Client: My target is the C-terminal domain-containing siderophore-interacting protein from Mycetocola reblochoni, or possibly one domain of it. Where does my minibinder sit?

Target sequence: MSRDPARRDRRDEGGVGGVPAVERLGIGTGAPGTHRASLIVGSSHDVPAIASVIRGLPDTAHGRVFVEAVSPVQIRTLPAHPGLTVTWLLRGVDGGRPALRKGQRLLFAMNAWLAEWLIEGEPAPFVWAGAGDCPLIDPFLAELTRRLDQMR

Starting binder: MERRHLHFNADVPRKDLDALRDLFSDFVRNGGDVSVREEDGDVVLDLGDVEVRMSEEKFREFLRIFAEAEEQ

Backbone model:
Amino acid sequence: MSRDPARRDRRDEGGVGGVPAVERLGIGTGAPGTHRASLIVGSSHDVPAIASVIRGLPDTAHGRVFVEAVSPVQIRTLPAHPGLTVTWLLRGVDGGRPALRKGQRLLFAMNAWLAEWLIEGEPAPFVWAGAGDCPLIDPFLAELTRRLDQMR
Amino acid sequence: MERRHLHFNADVPRKDLDALRDLFSDFVRNGGDVSVREEDGDVVLDLGDVEVRMSEEKFREFLRIFAEAEEQ
């Protein structure tokens, strides 16, 4: 199939929260409802940024928030949004000792979610990704950014 | 399967918090995904077959159980 995929009706920009912040925030400003679904991911250090992203989404948005932490003591409430489910991915529970490498739960969760929602020929999901403290997922995010840019 | 809804008030004894910790730990160890939301100023903790509602103060007290375990 070699149809022209040049749909210039939106920009598909993934975001990275945290330090050094903020060049890639995929919010459909002025183009409401252009995303099929939203994926927001980060570590527990990204909670303030994630909260801001959630507050900026339209009420009609739907999707998933994944926050990876090592220990339950890092869990925080996030702003309620009727279309979003917030899921905490813990790497350890017994005394906070990590059972898994930083980013490993995020990588699995993102792959599973994107397998359902990142479909060639369909509008791309909105993706915002922090987790600057998780180098394990950096190659995945780089490839994801490339794929999302090509779906325009 | 029967879904339980629990409400932990300010006077809930420590043994019930310990029981919740054990349930929480088993849920996560078995691959469960923990959902946390706020409703009417309370924290609602969703552990699949059980949902626990408590004040934010009590939720922080519950989380301290894990911090105490980390000191060992």

Consultant: It lies along an exposed target strand, T85 to L90, and over a neighbouring hydrophobic patch around the target's P72 and I75. Binder V34 pairs backbone to backbone with target W88, helices from the binder cover the patch, and binder D33 forms a salt bridge with target R105. All structures and binding effects here are predicted, not measured. Each mutant is compared with the template, meaning the best design so far.

Client: Does L23E retain, exceed or fall short of the starting design's binding?

Consultant: It is predicted to exceed it, so this mutant becomes the template. Neither leucine nor glutamate at this first-helix position keeps a steady contact with the target. Binder L63 gains contact with target I75, but any link to the swap is indirect and the contacts don't explain it.

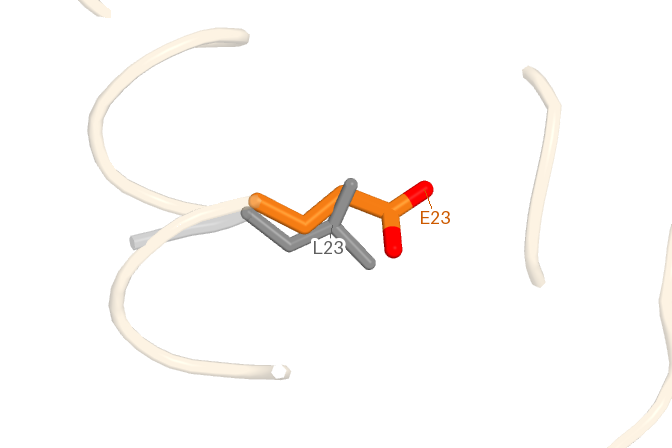
L23E, with no target residue near enough to draw; in the close-ups, old side chains are gray, new ones orange and target residues blue. Each close-up shows one of several predicted models, with close polar atoms joined by dashes; the description keeps to bonds found in a majority of the models.

Client: So if I introduce V28S, does binding go down?

Consultant: Yes, predicted binding drops. In the first helix, valine rests against target L90 and V93, which serine only grazes. Binder R29 also loses its salt bridge to target D94, and binder F59 and L63 leave target I75. A small polar side chain probably covers this greasy surface poorly.

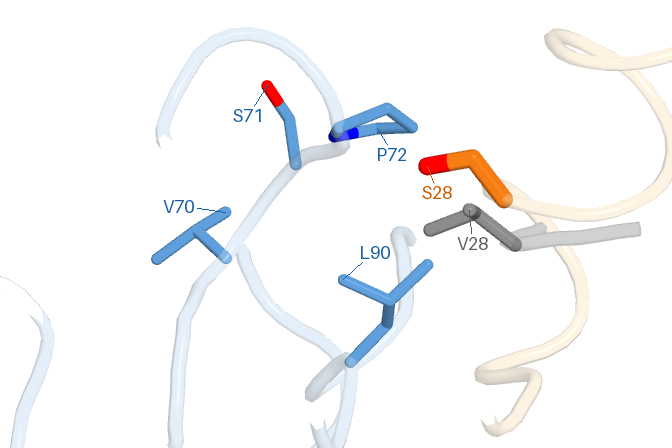
V28S near target S71, P72 and L90, with the old binder overlaid on the new pose.

Client: What happens to affinity with S35E?

Consultant: Predicted affinity rises, and the swap joins L23E in the template. Serine, on the binder's pairing strand, only brushes target T85, V86 and T87. Glutamate lies against T85 and reaches target R64 for a salt bridge, so its length and negative charge both plausibly help.

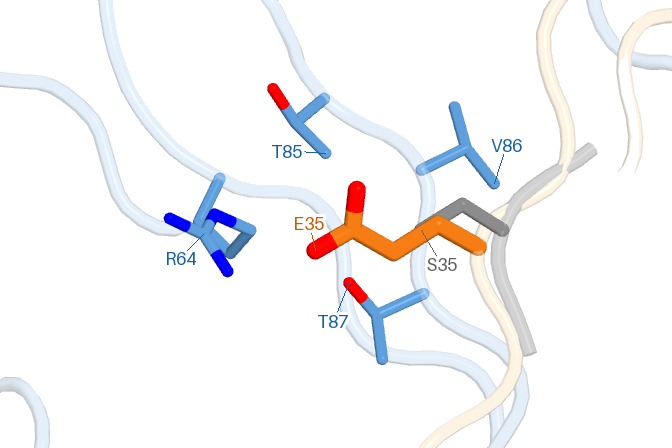
S35E with target R64, T85, V86 and T87.

Client: Will V28S let this updated template engage the target more strongly?

Consultant: No, less strongly, the model says. Serine touches target P72 instead of L90 and V93, and binder F24 loses both of those too. A new backbone hydrogen bond from binder G32 to target L90 apparently cannot make up for the lost hydrophobic cover.

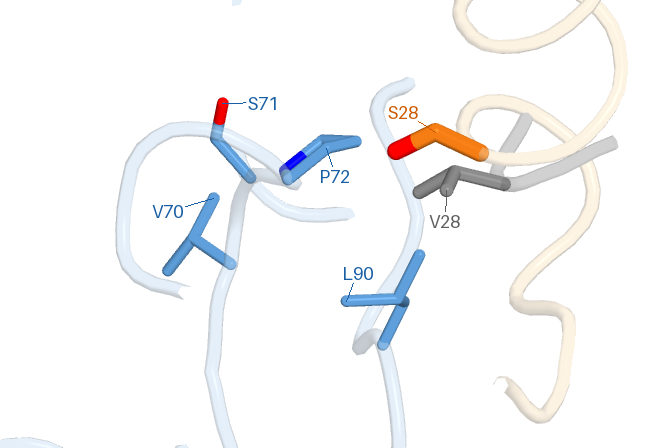
V28S overlaid on the old binder, beside target S71, P72 and L90.

Client: How does F66V in the binder compare with the template?

Consultant: It falls far short in predicted binding. The phenylalanine, in the second helix, spans target P72 and V93, whereas valine reaches only P72. Binder F24, S25 and V28 lose V93 as well, suggesting that the large ring helps seat the whole cluster.

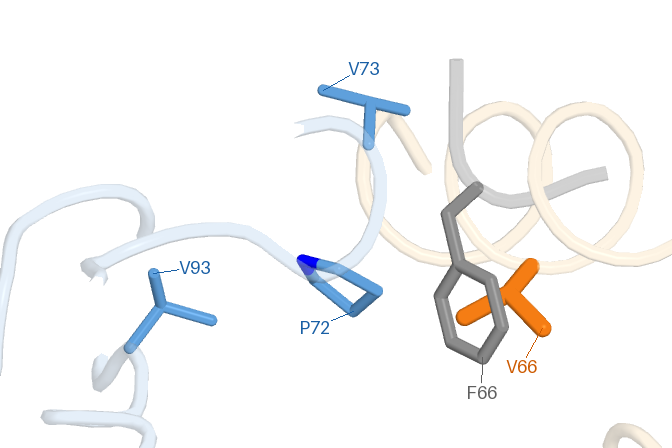
Binder F66V with target P72, V73 and V93.

Client: If I introduce E70V, does binding go down?

Consultant: No, it is expected to hold about steady, and the template stays. Near the end of the second helix, glutamate hydrogen-bonds to target S71 and touches V73 and G95, while valine makes no lasting contact. Those interactions seem to add little, perhaps because water competes for them at the rim.

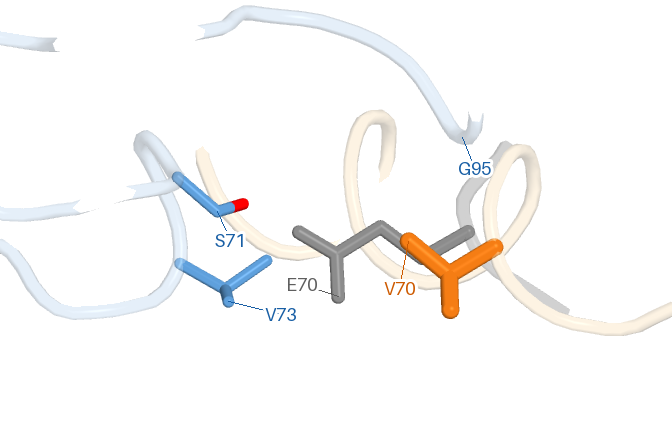
E70V with target S71, V73 and G95.

Client: What does F24M do to affinity?

Consultant: Computed affinity falls sharply. This first-helix phenylalanine nestles among target P72, L90 and V93, and with methionine the model cannot place the binder reliably. Methionine is hydrophobic too, so the ring's broad, rigid shape probably matters.

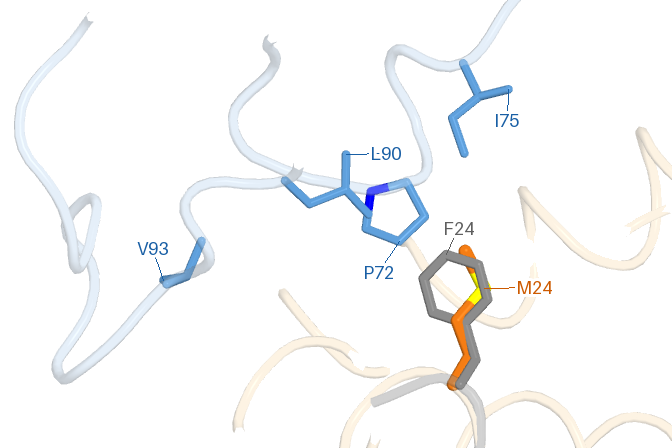
F24M with target P72, I75, L90 and V93.

Client: Will G32P make the binder engage more strongly?

Consultant: No, far less strongly by prediction, and no trustworthy binding arrangement emerges. The glycine sits in the loop before the pairing strand, its backbone hydrogen-bonded to target R105. Proline restricts backbone angles and may prevent the turn this loop needs.

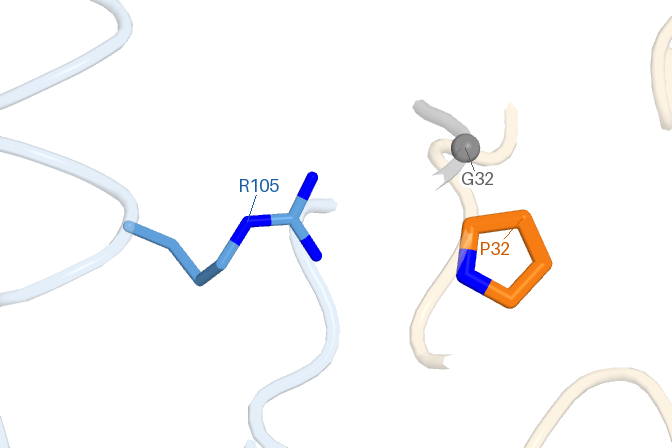
G32P with target R105.

Client: Does E35F match, beat or trail the template?

Consultant: Its predicted binding trails by a wide margin. Phenylalanine lies against target T85 and T87 but cannot replace glutamate's salt bridge to R64, and binder R29 loses target V93. As with serine, the comparison suggests that this spot prefers an acid, and bulk is no substitute.

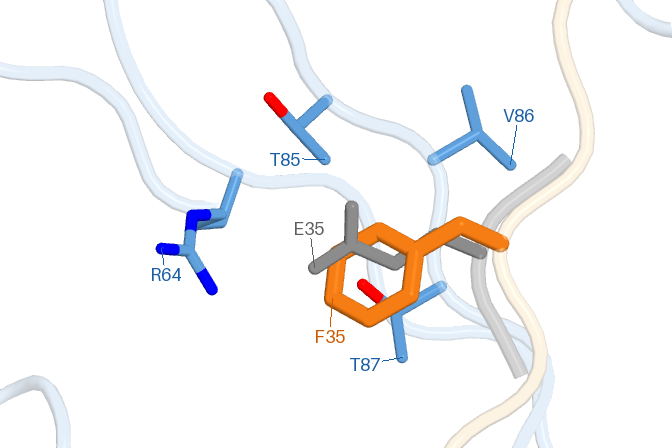
E35F with target R64, T85, V86 and T87.

Client: So if I introduce D33E, does binding go down?

Consultant: No, predicted binding goes up greatly, and the template now carries L23E+S35E+D33E. Both acids rest on target T87 and L89 from the binder's loop, yet glutamate lacks aspartate's salt bridge to R105. The extra methylene might fit the strand surface better, but the contacts don't account for so large a gain.

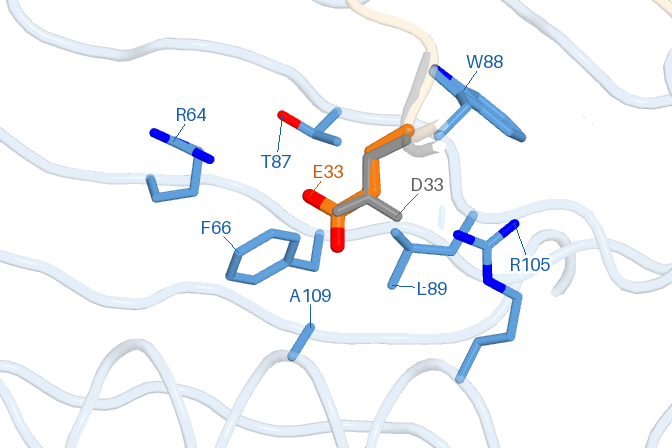
D33E with target R64, F66, T87, W88, L89, R105 and A109.

Client: What happens to affinity if binder F66V goes into this template?

Consultant: Modelled affinity again falls steeply. Valine keeps target P72 but misses V93, which also slips away from binder F24, S25 and V28. Binder E70 picks up P72, evidently too little to replace the ring.

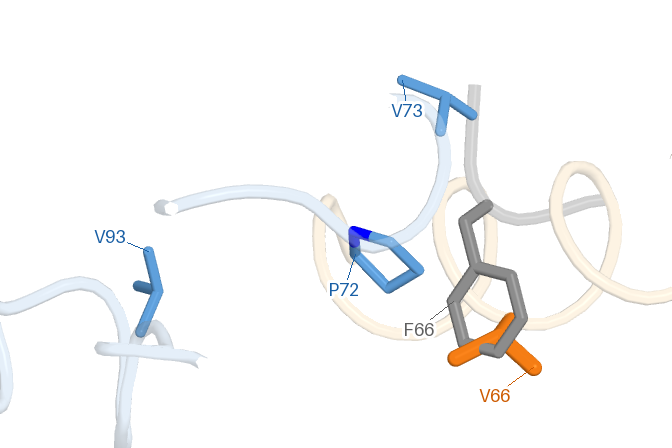
Binder F66V in the updated template, with target P72, V73 and V93.

Client: Will G31E give stronger engagement?

Consultant: No, the prediction is much weaker engagement. Glutamate keeps this loop position's backbone hydrogen bond to target R105 but adds no salt bridge, while binder F24, S25 and V28 lose target V93. Glycine may allow a loop shape that holds the first helix against the patch.

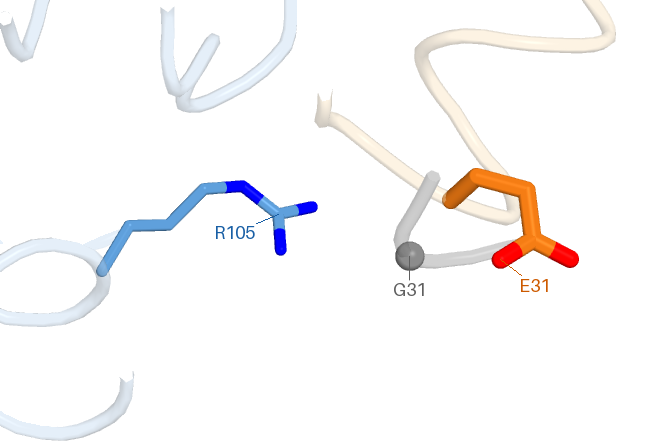
G31E with target R105.

Client: Does F24L retain, exceed or fall short of the template's binding?

Consultant: It is predicted to fall well short. Leucine keeps target P72 but reaches neither L90 nor V93, and binder S25, V28 and R29 lose V93 too. Together with methionine, this suggests that hydrophobicity alone cannot do the aromatic ring's job.

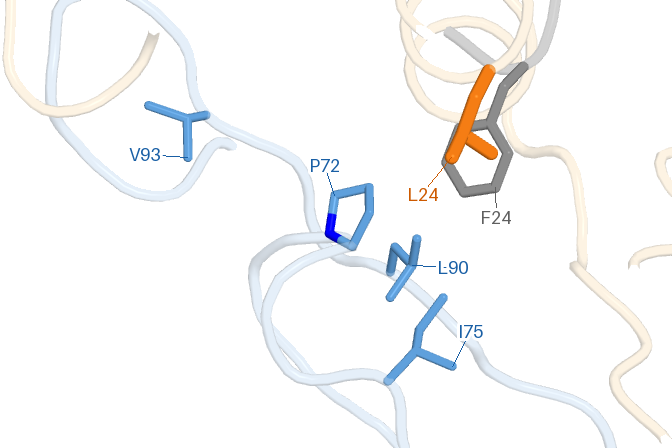
F24L with target P72, I75, L90 and V93.

Client: If I introduce V28S now that E33 is present, does binding go down?

Consultant: Yes, it drops heavily in the prediction. Serine again trades target L90 and V93 for P72, and binder F24 loses the same pair. Binder E33 gains a salt bridge to target R105 and G32 a backbone bond to L90, but these polar gains seem worth less than the lost packing.

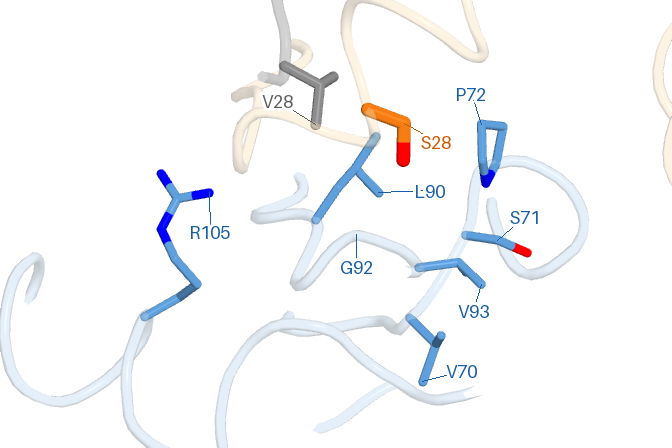
V28S with target P72, L90, G92, V93 and R105.

Client: What happens to affinity with K58I?

Consultant: Predicted affinity holds about steady, so the template is unchanged. Neither lysine nor isoleucine at this second-helix position makes sustained contact with the target, so the added hydrophobic surface presumably has nothing to work with.

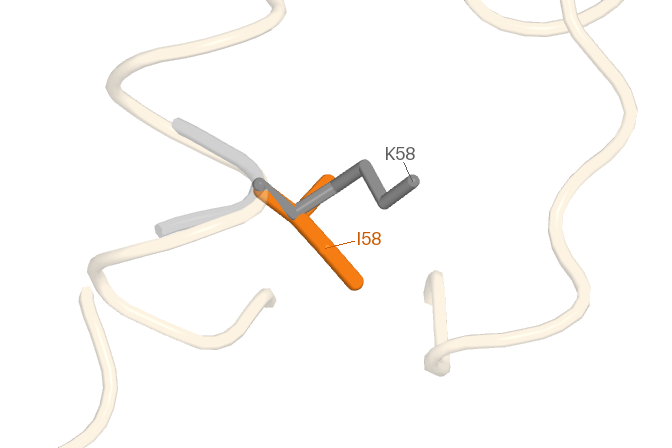
K58I, with no target residue near enough to draw.

Client: Will V28R let the binder engage more strongly?

Consultant: No, it is expected to engage far less strongly, and the model finds no dependable placement. Valine's spot against target L90 and V93 would have to take a long, charged side chain. Given serine's results too, the position seems to want something compact and nonpolar.

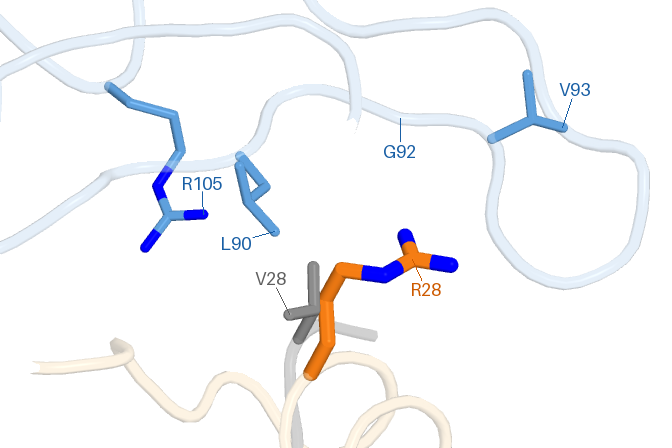
V28R with target L90, G92, V93 and R105.

Client: Where does A67S stand against the template?

Consultant: Far below it in predicted binding. Alanine and serine both just skim target V73 from the second helix, so the local contact doesn't explain it. Elsewhere, binder F24 loses target L90 and V93, despite new polar links from binder G32 and E33. The hydroxyl might disturb how the binder's helices sit.

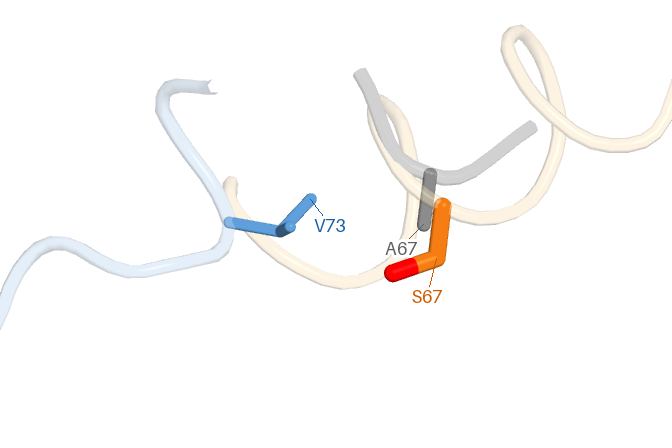
A67S with target V73.

Client: So if I introduce L63W, does binding go down?

Consultant: Yes, computed binding drops a long way. Leucine in the second helix touches target P72. Tryptophan adds I75, but the binder shifts, and its F24 comes away from target L90 and V93. The bulky ring probably gains its own contact at the expense of the overall fit.

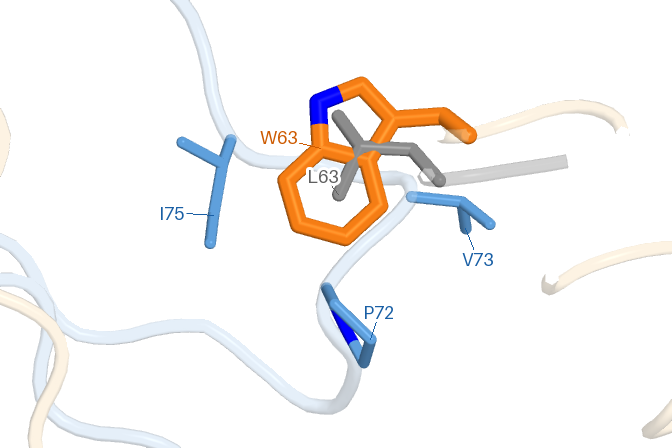
L63W with target P72, V73 and I75.

Client: What happens to affinity when E33N is introduced?

Consultant: Predicted affinity falls. Asparagine keeps target T87 and L89 and adds a hydrogen bond to R105. Aspartate also bonded to R105 and also trailed glutamate, so side-chain length may matter more here than that bond.

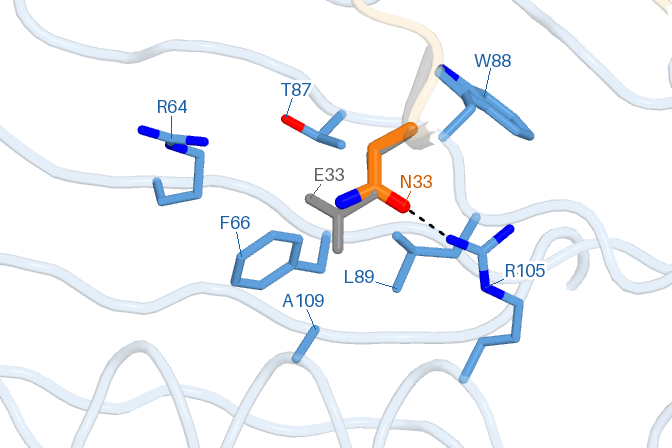
E33N with target R64, F66, T87, W88, L89, R105 and A109.

Client: Which design comes out best overall?

Consultant: L23E+D33E+S35E, which has a confidently modelled interface and is predicted to bind far better than the starting design.

Final binder: MERRHLHFNADVPRKDLDALRDEFSDFVRNGGEVEVREEDGDVVLDLGDVEVRMSEEKFREFLRIFAEAEEQ

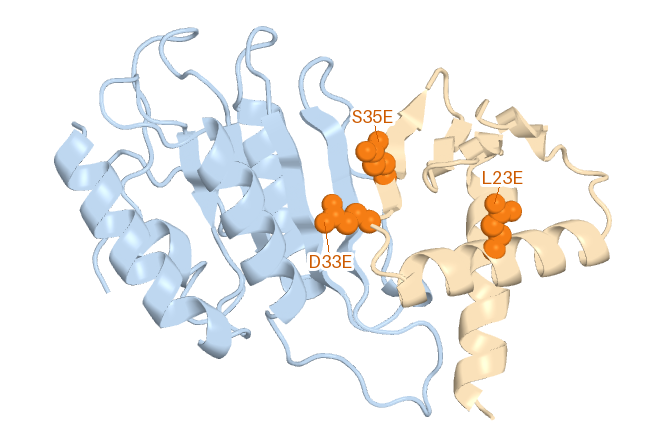
The final complex, with the target pale blue, the binder pale orange and the side chains changed from the start as orange spheres.

Client: What does this target want from a binder?

Consultant: The predictions favor close hydrophobic cover of target P72, L90 and V93. On the binder, that means phenylalanine at 24 and 66, compact valine at 28, leucine rather than tryptophan at 63, and alanine at 67. Losing contact with target V93 recurs among the weaker mutants.

Alongside the patch, they favor strand pairing, from binder V34 and V36 to target W88 and V86, with the binder's loop glycines 31 and 32 offering their backbone to target R105. Glutamate is preferred at binder 33, against target T87 and L89, and at 35, against T85, although its salt bridge to target R64 is absent from the final model. Binder E23 helps without a steady contact, while 58 and 70 tolerate the swaps tried.

Avoid shrinking the aromatic anchors, putting polar or charged groups at binder 28, replacing the loop glycines, or adding bulk at 35 or 63. In these predictions, an extra hydrogen bond or salt bridge does not make up for unseating the hydrophobic patch.